The target is the endolytic peptidoglycan transglycosylase RlpA from an unclassified Roseomonas, possibly just one domain of it.

Target sequence: MAVPAVLALGLVLASCGPRTPPVAPTPAVYTIGQPYSMGGLWSYPREDYGLAETGLATVLPGTGDGRRTADGETYDPALLTAQHRTLQLPAILRVTNLENGRSLSVRVNDRGPQDPGRVIGLSPRAAELLGIARGRPAQVRIEVEAEPSRALAASLARAPGEMPVS

Starting minibinder sequence: MEFDDEYYVEEYSFEISDGKWRLYTVEVPADAEDSDAEEVIERVAEENGIEDYELVQEGILELSDETVRLIIFRERVED

Backbone model:
Amino acid sequence: MAVPAVLALGLVLASCGPRTPPVAPTPAVYTIGQPYSMGGLWSYPREDYGLAETGLATVLPGTGDGRRTADGETYDPALLTAQHRTLQLPAILRVTNLENGRSLSVRVNDRGPQDPGRVIGLSPRAAELLGIARGRPAQVRIEVEAEPSRALAASLARAPGEMPVS
Amino acid sequence: MEFDDEYYVEEYSFEISDGKWRLYTVEVPADAEDSDAEEVIERVAEENGIEDYELVQEGILELSDETVRLIIFRERVED
Repeated sequence: MAVPAVLALGLVLASCGPRTPPVAPTPAVYTIGQPYSMGGLWSYPREDYGLAETGLATVLPGTGDGRRTADGETYDPALLTAQHRTLQLPAILRVTNLENGRSLSVRVNDRGPQDPGRVIGLSPRAAELLGIARGRPAQVRIEVEAEPSRALAASLARAPGEMPVS
Repeated sequence: MEFDDEYYVEEYSFEISDGKWRLYTVEVPADAEDSDAEEVIERVAEENGIEDYELVQEGILELSDETVRLIIFRERVED
């Protein structure tokens, strides 16, 4: 009498059911890009999994109109995303509001902000969760989360001609 | 800020080449097991009549006295 038949019935119990469905693949292309000018400032994108900066945050527009981000995503104000002038895209950042101590993980997927006095542009949803009011810049610390960022980059196609700096 | 709800719904539409979307954000304790998080997502989908959805992002929000895991999923919306 085969024990294997009993084991096959055990699979019906959905022991695999208690898993969160996988997050859909990010519709992005790994991007560094060429030096560029924005807001009167030249920026030199480069791979930097150790980046940490302090500065002022700004809040990005609250409307999504189908605009593409620099890594090829569609800008979506309800997602937890950000602009940064030089990081590899996409990257995972931890953003800490230094005024209230809240911190949040976000995906950097775009270039900017235009104002050189700002270190990061936050989606309206990310800003709301961090307690950052529109029109009132807040002091933040941003830190690349290296392991999640490397994992994300490894899952993506690379833009033609990109040469990651390591 | 304290979280009183297990989830909240933000509906907005944006148009890309493949249509319009509605987003949902689920908030669970950061130490919740994946099975508990999945149960909440499935309940939200059932309560909102969602047959097909995809998870698009997860995030970790740290507050002064708790850490929350955010799970964002979306459904396609008819025009």

Every structure and binding effect described here is a model's prediction, and none should be taken as an experimental result.

We begin with Glu58Arg, on the binder's third strand, where the glutamate only grazes the target's Val23. Predicted binding comes out about the same. The arginine lies against Val23 and hydrogen bonds to the backbone of the target's Pro21, but these contacts seem to be worth little. We keep the starting design.

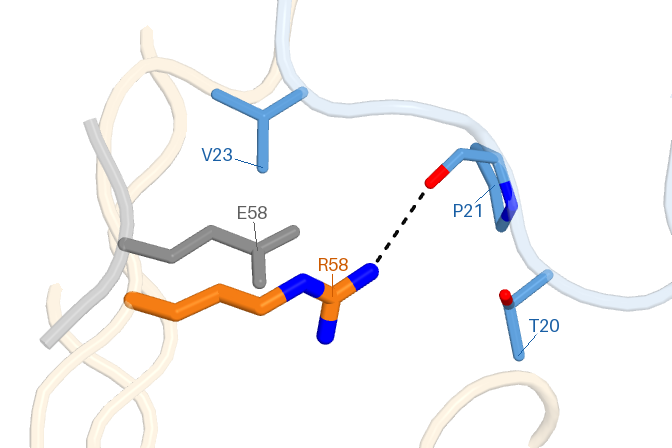
Glu58Arg near the target's Thr20, Pro21 and Val23, with the old side chain in gray, the new one in orange and target residues in blue. Throughout, dashed lines are the polar contacts of just the one model drawn; a bond that most other predictions lack is treated as absent in the text.

Two places along that strand, we try Ile60Val. The isoleucine uses its backbone to hydrogen bond with the target's Arg94 and Ser105. In silico, the swap makes no real difference. Valine loses the bond to Arg94 but stays paired with Ser105, probably because this pairing between strands depends on main-chain atoms. Ile60 stays.

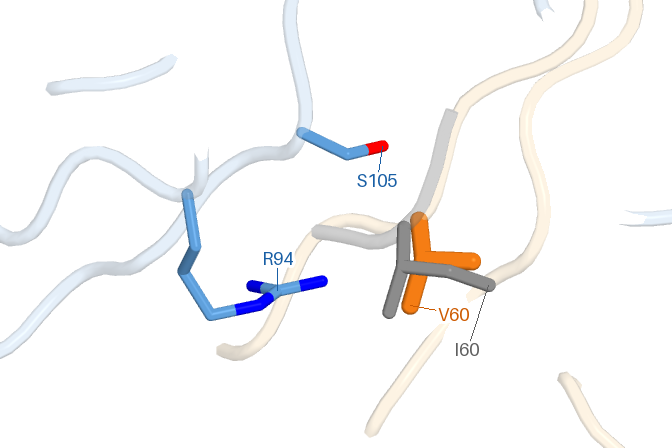
Ile60Val beside the target's Arg94 and Ser105.

Now to the binder's second strand, for Leu23Tyr. The leucine rests against Ala78 and Leu79 in a target loop. This swap is predicted to improve binding. Tyrosine keeps the contact with Ala78, lies against the target's Asp76 and hydrogen bonds to it. The pose also shifts, so that the binder's Tyr12 bonds to the backbone of Ala78, and its Ser17 pairs with the target's Gly64. A ring tipped with a hydroxyl plausibly suits a loop that mixes nonpolar and acidic groups. The Tyr23 version becomes the best design so far.

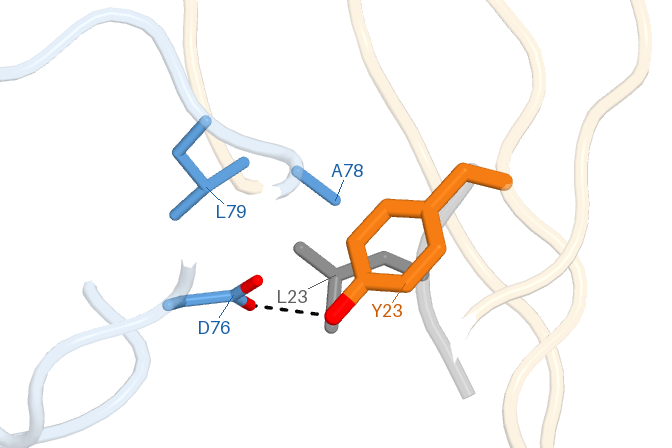
Leu23Tyr with the target's Asp76, Ala78 and Leu79.

The next step is Tyr12Gln, on the first strand. Besides its bond to the backbone of Ala78, this tyrosine leans on the target's Ala78 and Arg125. The variant holds level in silico. Glutamine merely brushes the target's Arg125 and Glu128, and the binder settles a little differently. The tyrosine's contacts are apparently dispensable here, but with nothing gained, we retain it.

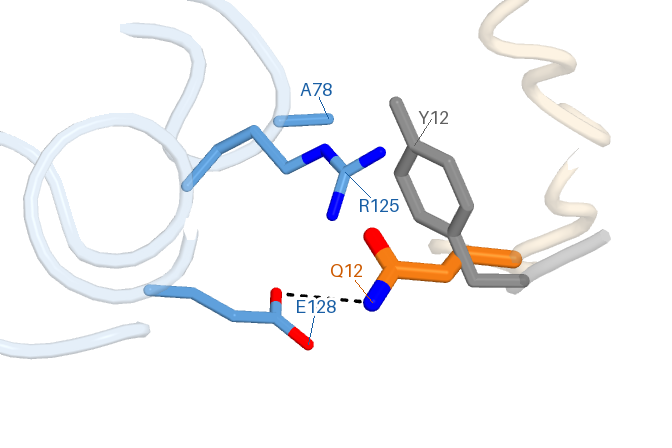
Tyr12Gln among the target's Ala78, Arg125 and Glu128.

Back on the third strand, consider Glu62Asp. The glutamate forms a salt bridge with the target's Arg94, while sitting against Ser103 and pairing with it backbone to backbone. Predicted binding is essentially unchanged. The shorter aspartate gives up the salt bridge and keeps only the backbone pairing, which suggests that the bridge contributes little. We stay with glutamate.

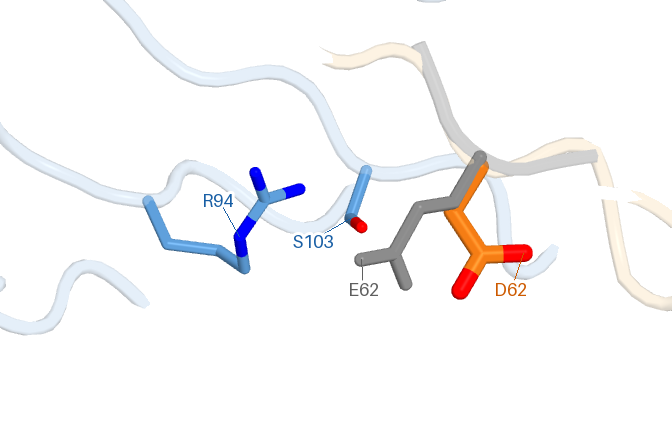
Glu62Asp next to the target's Arg94 and Ser103.

Ala37Val takes us to the binder's helix, and to an alanine with no lasting contact with the target. The valine version outperforms the best design so far in silico. Yet valine makes no lasting contact either. The pose moves, and the binder's Gln57 loses touch with the target's Leu79, so the contacts do not explain the gain. Firmer packing within the binder is one guess. We carry Val37 forward alongside Tyr23.

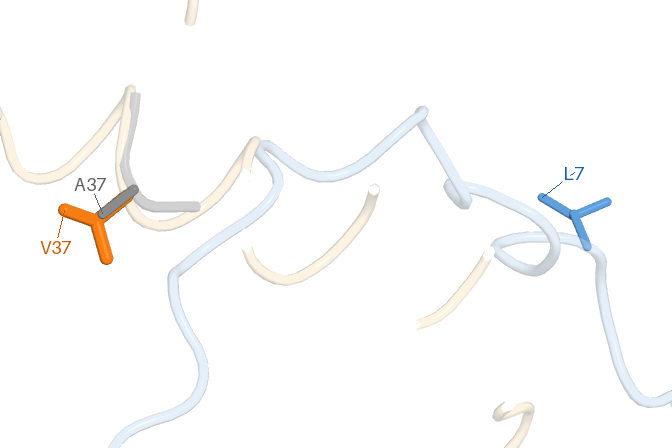
Ala37Val shown with the target's Leu7.

Here are two swaps together on the fourth strand, Leu70Tyr + Ile72Val. The binder's Leu70 sits at the fringe of the target's Leu80, Leu104 and Leu129, and its Ile72 rests on Leu80. The pair is predicted to impair binding. Tyrosine reaches Leu80 and Leu104 and bonds to the backbone of Ser105, while the smaller valine only skims Leu79. As the pose shifts, the binder's Phe14 leaves the target's Pro124. The cause could be a bulky polar ring among leucines, the shortened side chain at 72, or both. We drop the pair.

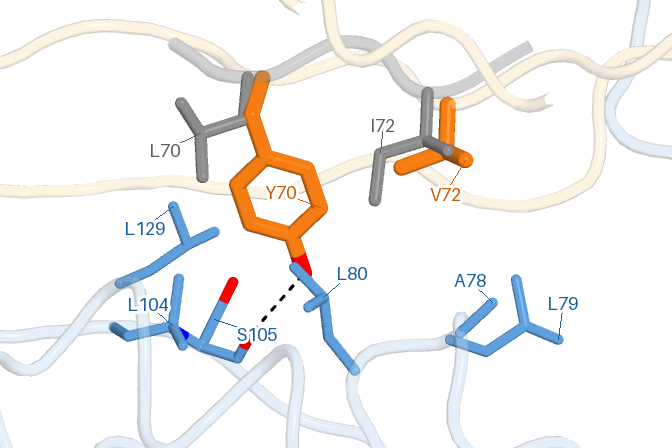
Leu70Tyr + Ile72Val facing the target's Leu79, Leu80, Leu104, Ser105 and Leu129.

With Val56Ile, we enlarge a third-strand residue that touches the target's Leu79. The prediction hardly moves. Isoleucine meets the same leucine, while the binder's Tyr23 slips away from it. One branched hydrophobic side chain seems about as good as the other, and we leave the valine in place.

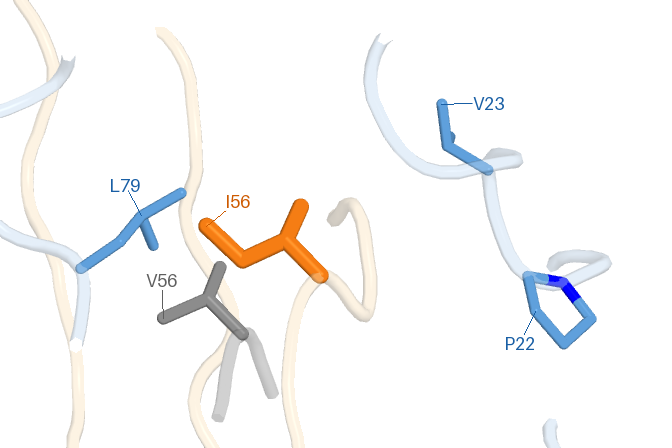
Val56Ile near the target's Pro22, Val23 and Leu79.

Glu38Lys reverses a charge on the binder's helix, where the glutamate has only a glancing contact with the target's Thr20. We see no appreciable change in predicted binding. Lysine finds no steady partner, so charge probably matters little this far out on the edge. The swap is not kept.

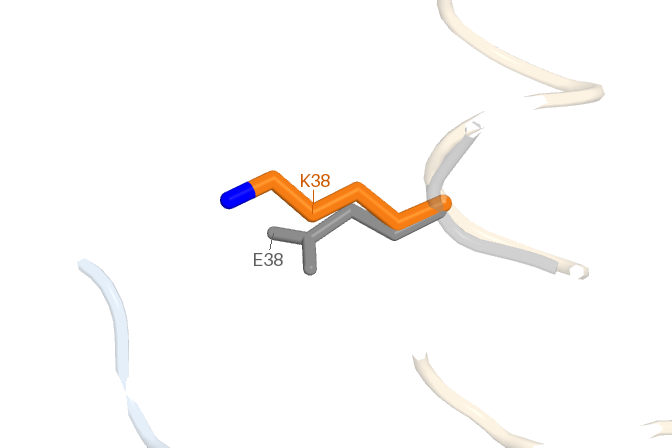
Glu38Lys, with the old binder laid onto the new pose and no target residue close enough to be drawn.

Now take Leu61Trp. This leucine sits among the third-strand residues that pair with the target, and its side chain meets the target's Leu104. The tryptophan variant underperforms in silico. It does touch more, keeping Leu104, adding the target's Leu129 and bonding to that residue's backbone. But the binder shifts, and its Phe14 comes off Pro124. The large ring may win local contacts at the expense of the overall fit. We keep Leu61.

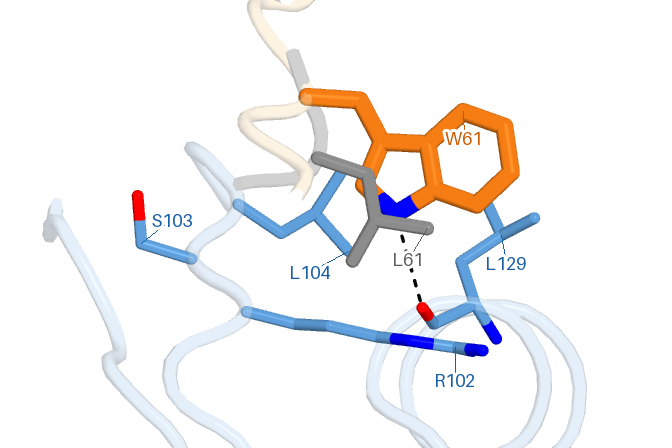
Leu61Trp with the target's Arg102, Ser103, Leu104 and Leu129.

We return to position 62 with Glu62Lys, replacing the glutamate that bridges to the target's Arg94 and pairs with Ser103. The two designs are about even in silico. Lysine puts a positive charge close to the arginine, yet the backbone pairing and the contact with Ser103 survive. Taken with the aspartate result, this suggests that the main chain does the work here. Glu62 remains.

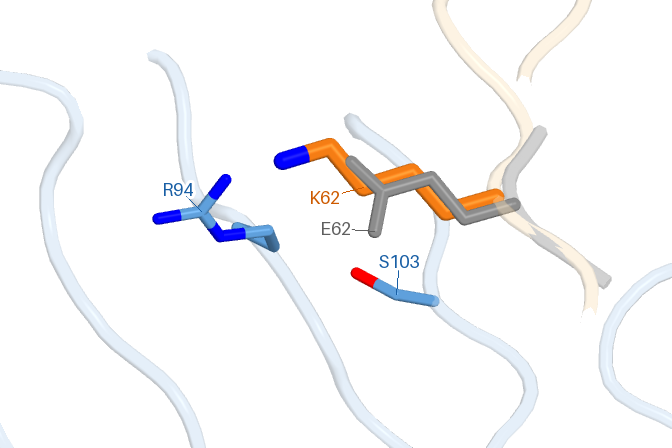
Glu62Lys beside the target's Arg94 and Ser103.

Next comes Glu38Met + Gln57Phe. The binder's Glu38, as we saw, just brushes Thr20, while its Gln57, on the third strand, lies against the target's Leu80 and hydrogen bonds to its backbone. Together, the swaps are predicted to impair binding severely. Methionine makes no stable contact. Phenylalanine still touches Leu80 but cannot supply the hydrogen bond, and Phe14 again loses Pro124. Since position 38 tolerated lysine, suspicion falls on the loss of glutamine, although this step does not isolate it. Neither swap goes forward.

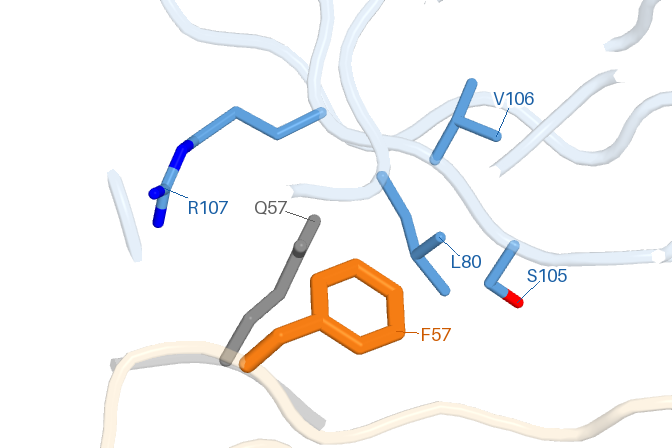
Gln57Phe near the target's Leu80, Ser105, Val106 and Arg107, with the old binder laid onto the new pose.

Leu70Arg changes, on its own, the binder leucine that borders the target's Leu80, Leu104 and Leu129. This variant underperforms by a wide margin in silico. No reliable pose emerges, so we cannot describe new contacts. A likely explanation is that a long, charged side chain is costly to bury among leucines, which would fit with the setback in the step that put tyrosine here. We hold on to Leu70.

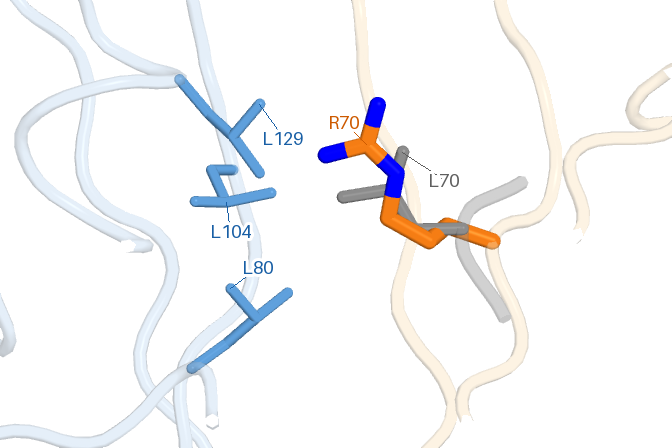
Leu70Arg with the target's Leu80, Leu104 and Leu129.

In a binder loop, we try Phe14Arg. The phenylalanine nestles against the target's Pro77, Ala78 and Pro124. Arginine is predicted to impair binding sharply. It makes only faint contact with the target's Gly62, Pro77 and Ala78, and the binder's position changes. Aromatic rings stack well on prolines, and a flexible, charged chain is probably a poor substitute on this nonpolar surface. Phe14 stays.

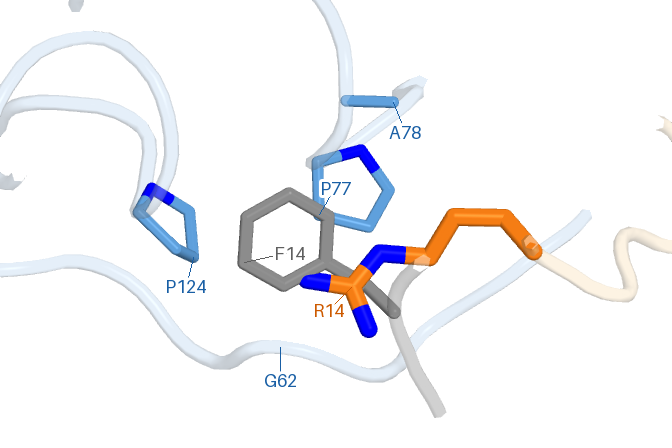
Phe14Arg among the target's Gly62, Pro77, Ala78 and Pro124, with the old binder laid onto the new pose.

Then we have Glu27Phe + Val56Met. The binder's Glu27, on the second strand, has no consistent target contact, and its Val56 touches Leu79. In silico, this combination outperforms the best design so far. Phenylalanine reaches the target's Leu129, and methionine maintains the contact with Leu79. In the adjusted pose, the binder's Leu70 settles onto Leu80 and its Ile72 onto Leu79. Fuller coverage of the target's leucines is a plausible reason, though we cannot divide the credit between the swaps. Both are carried forward.

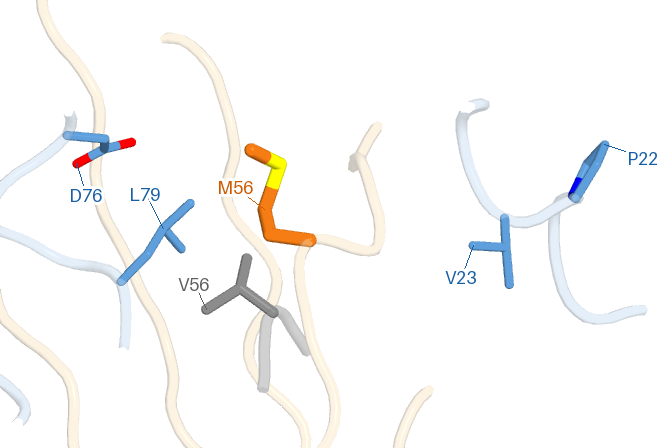
Val56Met near the target's Pro22, Val23, Asp76 and Leu79.

On that design, we make Phe3Leu + Ile60Tyr. The binder's Phe3 lies in a loop with no sustained target contact, and its Ile60 makes backbone bonds to Arg94 and Ser105. The pair leaves predicted binding much as it was. Leu3 gains no partner, and Tyr60, like valine earlier, loses the Arg94 bond while staying paired with Ser105. Again the side chain at 60 seems secondary. We adopt neither swap.

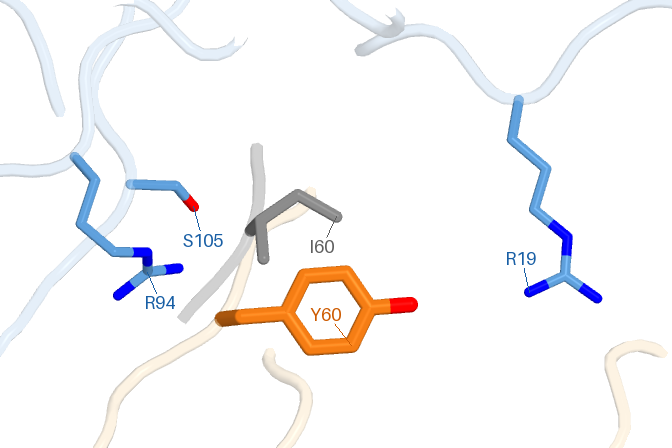
Ile60Tyr with the target's Arg19, Arg94 and Ser105.

Tyr12Trp revisits the binder tyrosine that touches the target's Ala78 and Arg125 and bonds to the Ala78 backbone. The swap is predicted to impair binding. Tryptophan retains only Arg125. Nearby, the binder's Phe14 loses the target's Gly62 and Pro124, and its Glu15 no longer pairs with Gly64. Glutamine also gave up Ala78, without a penalty, so the likelier problem is that the larger ring displaces the neighboring binder loop. We keep tyrosine.

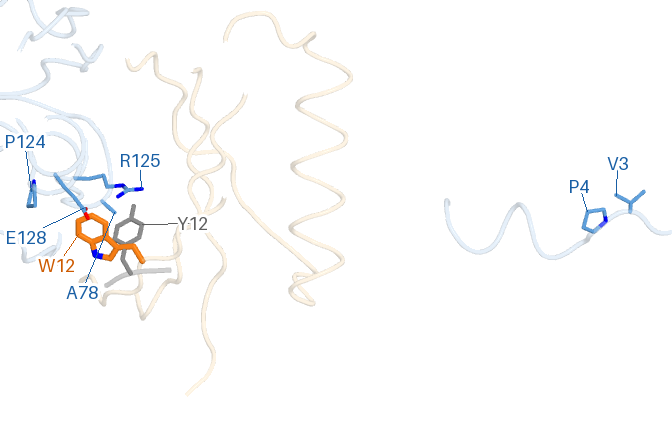
Tyr12Trp near the target's Ala78, Pro124, Arg125 and Glu128.

That leaves us with Leu23Tyr + Glu27Phe + Ala37Val + Val56Met as the best design overall. It far outperforms the starting design in silico, and its interface is predicted with confidence.

Final sequence: MEFDDEYYVEEYSFEISDGKWRYYTVFVPADAEDSDVEEVIERVAEENGIEDYELMQEGILELSDETVRLIIFRERVED

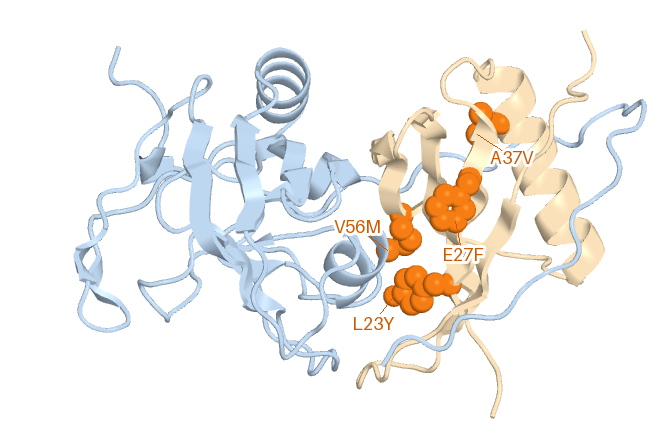
The whole final complex, with the target in pale blue, the binder in pale orange and the side chains that differ from the start as orange spheres.

So what does this target want from a binder? The predictions favor a strand that pairs with the target's Ser103 and Ser105 through the backbone of binder positions 62 and 60, where side chains can vary. They also favor nonpolar cover for the target's leucines: Met56 and Ile72 on Leu79, Leu70 and Ile72 on Leu80, Leu61 on Leu104, and Phe27 on Leu129. Within that patch, the binder's Gln57 looks worth preserving for its hydrogen bond to the Leu80 backbone.

Around the target's loops, the predictions favor phenylalanine at binder position 14, against Pro77 and Pro124, and tyrosine at 23, bonding to Asp76. Position 12 accepts tyrosine or glutamine, and valine is preferred to alanine at 37 for reasons the contacts do not reveal.

They disfavor arginine at 14 or 70, tryptophan at 12 or 61, and the combinations Leu70Tyr + Ile72Val and Glu38Met + Gln57Phe. Changing the charge at 38, 58 or 62 brings no predicted benefit. And an added contact deserves caution when it pulls the binder's Phe14 off the target's Pro124, a loss that recurs among the designs predicted to bind less well.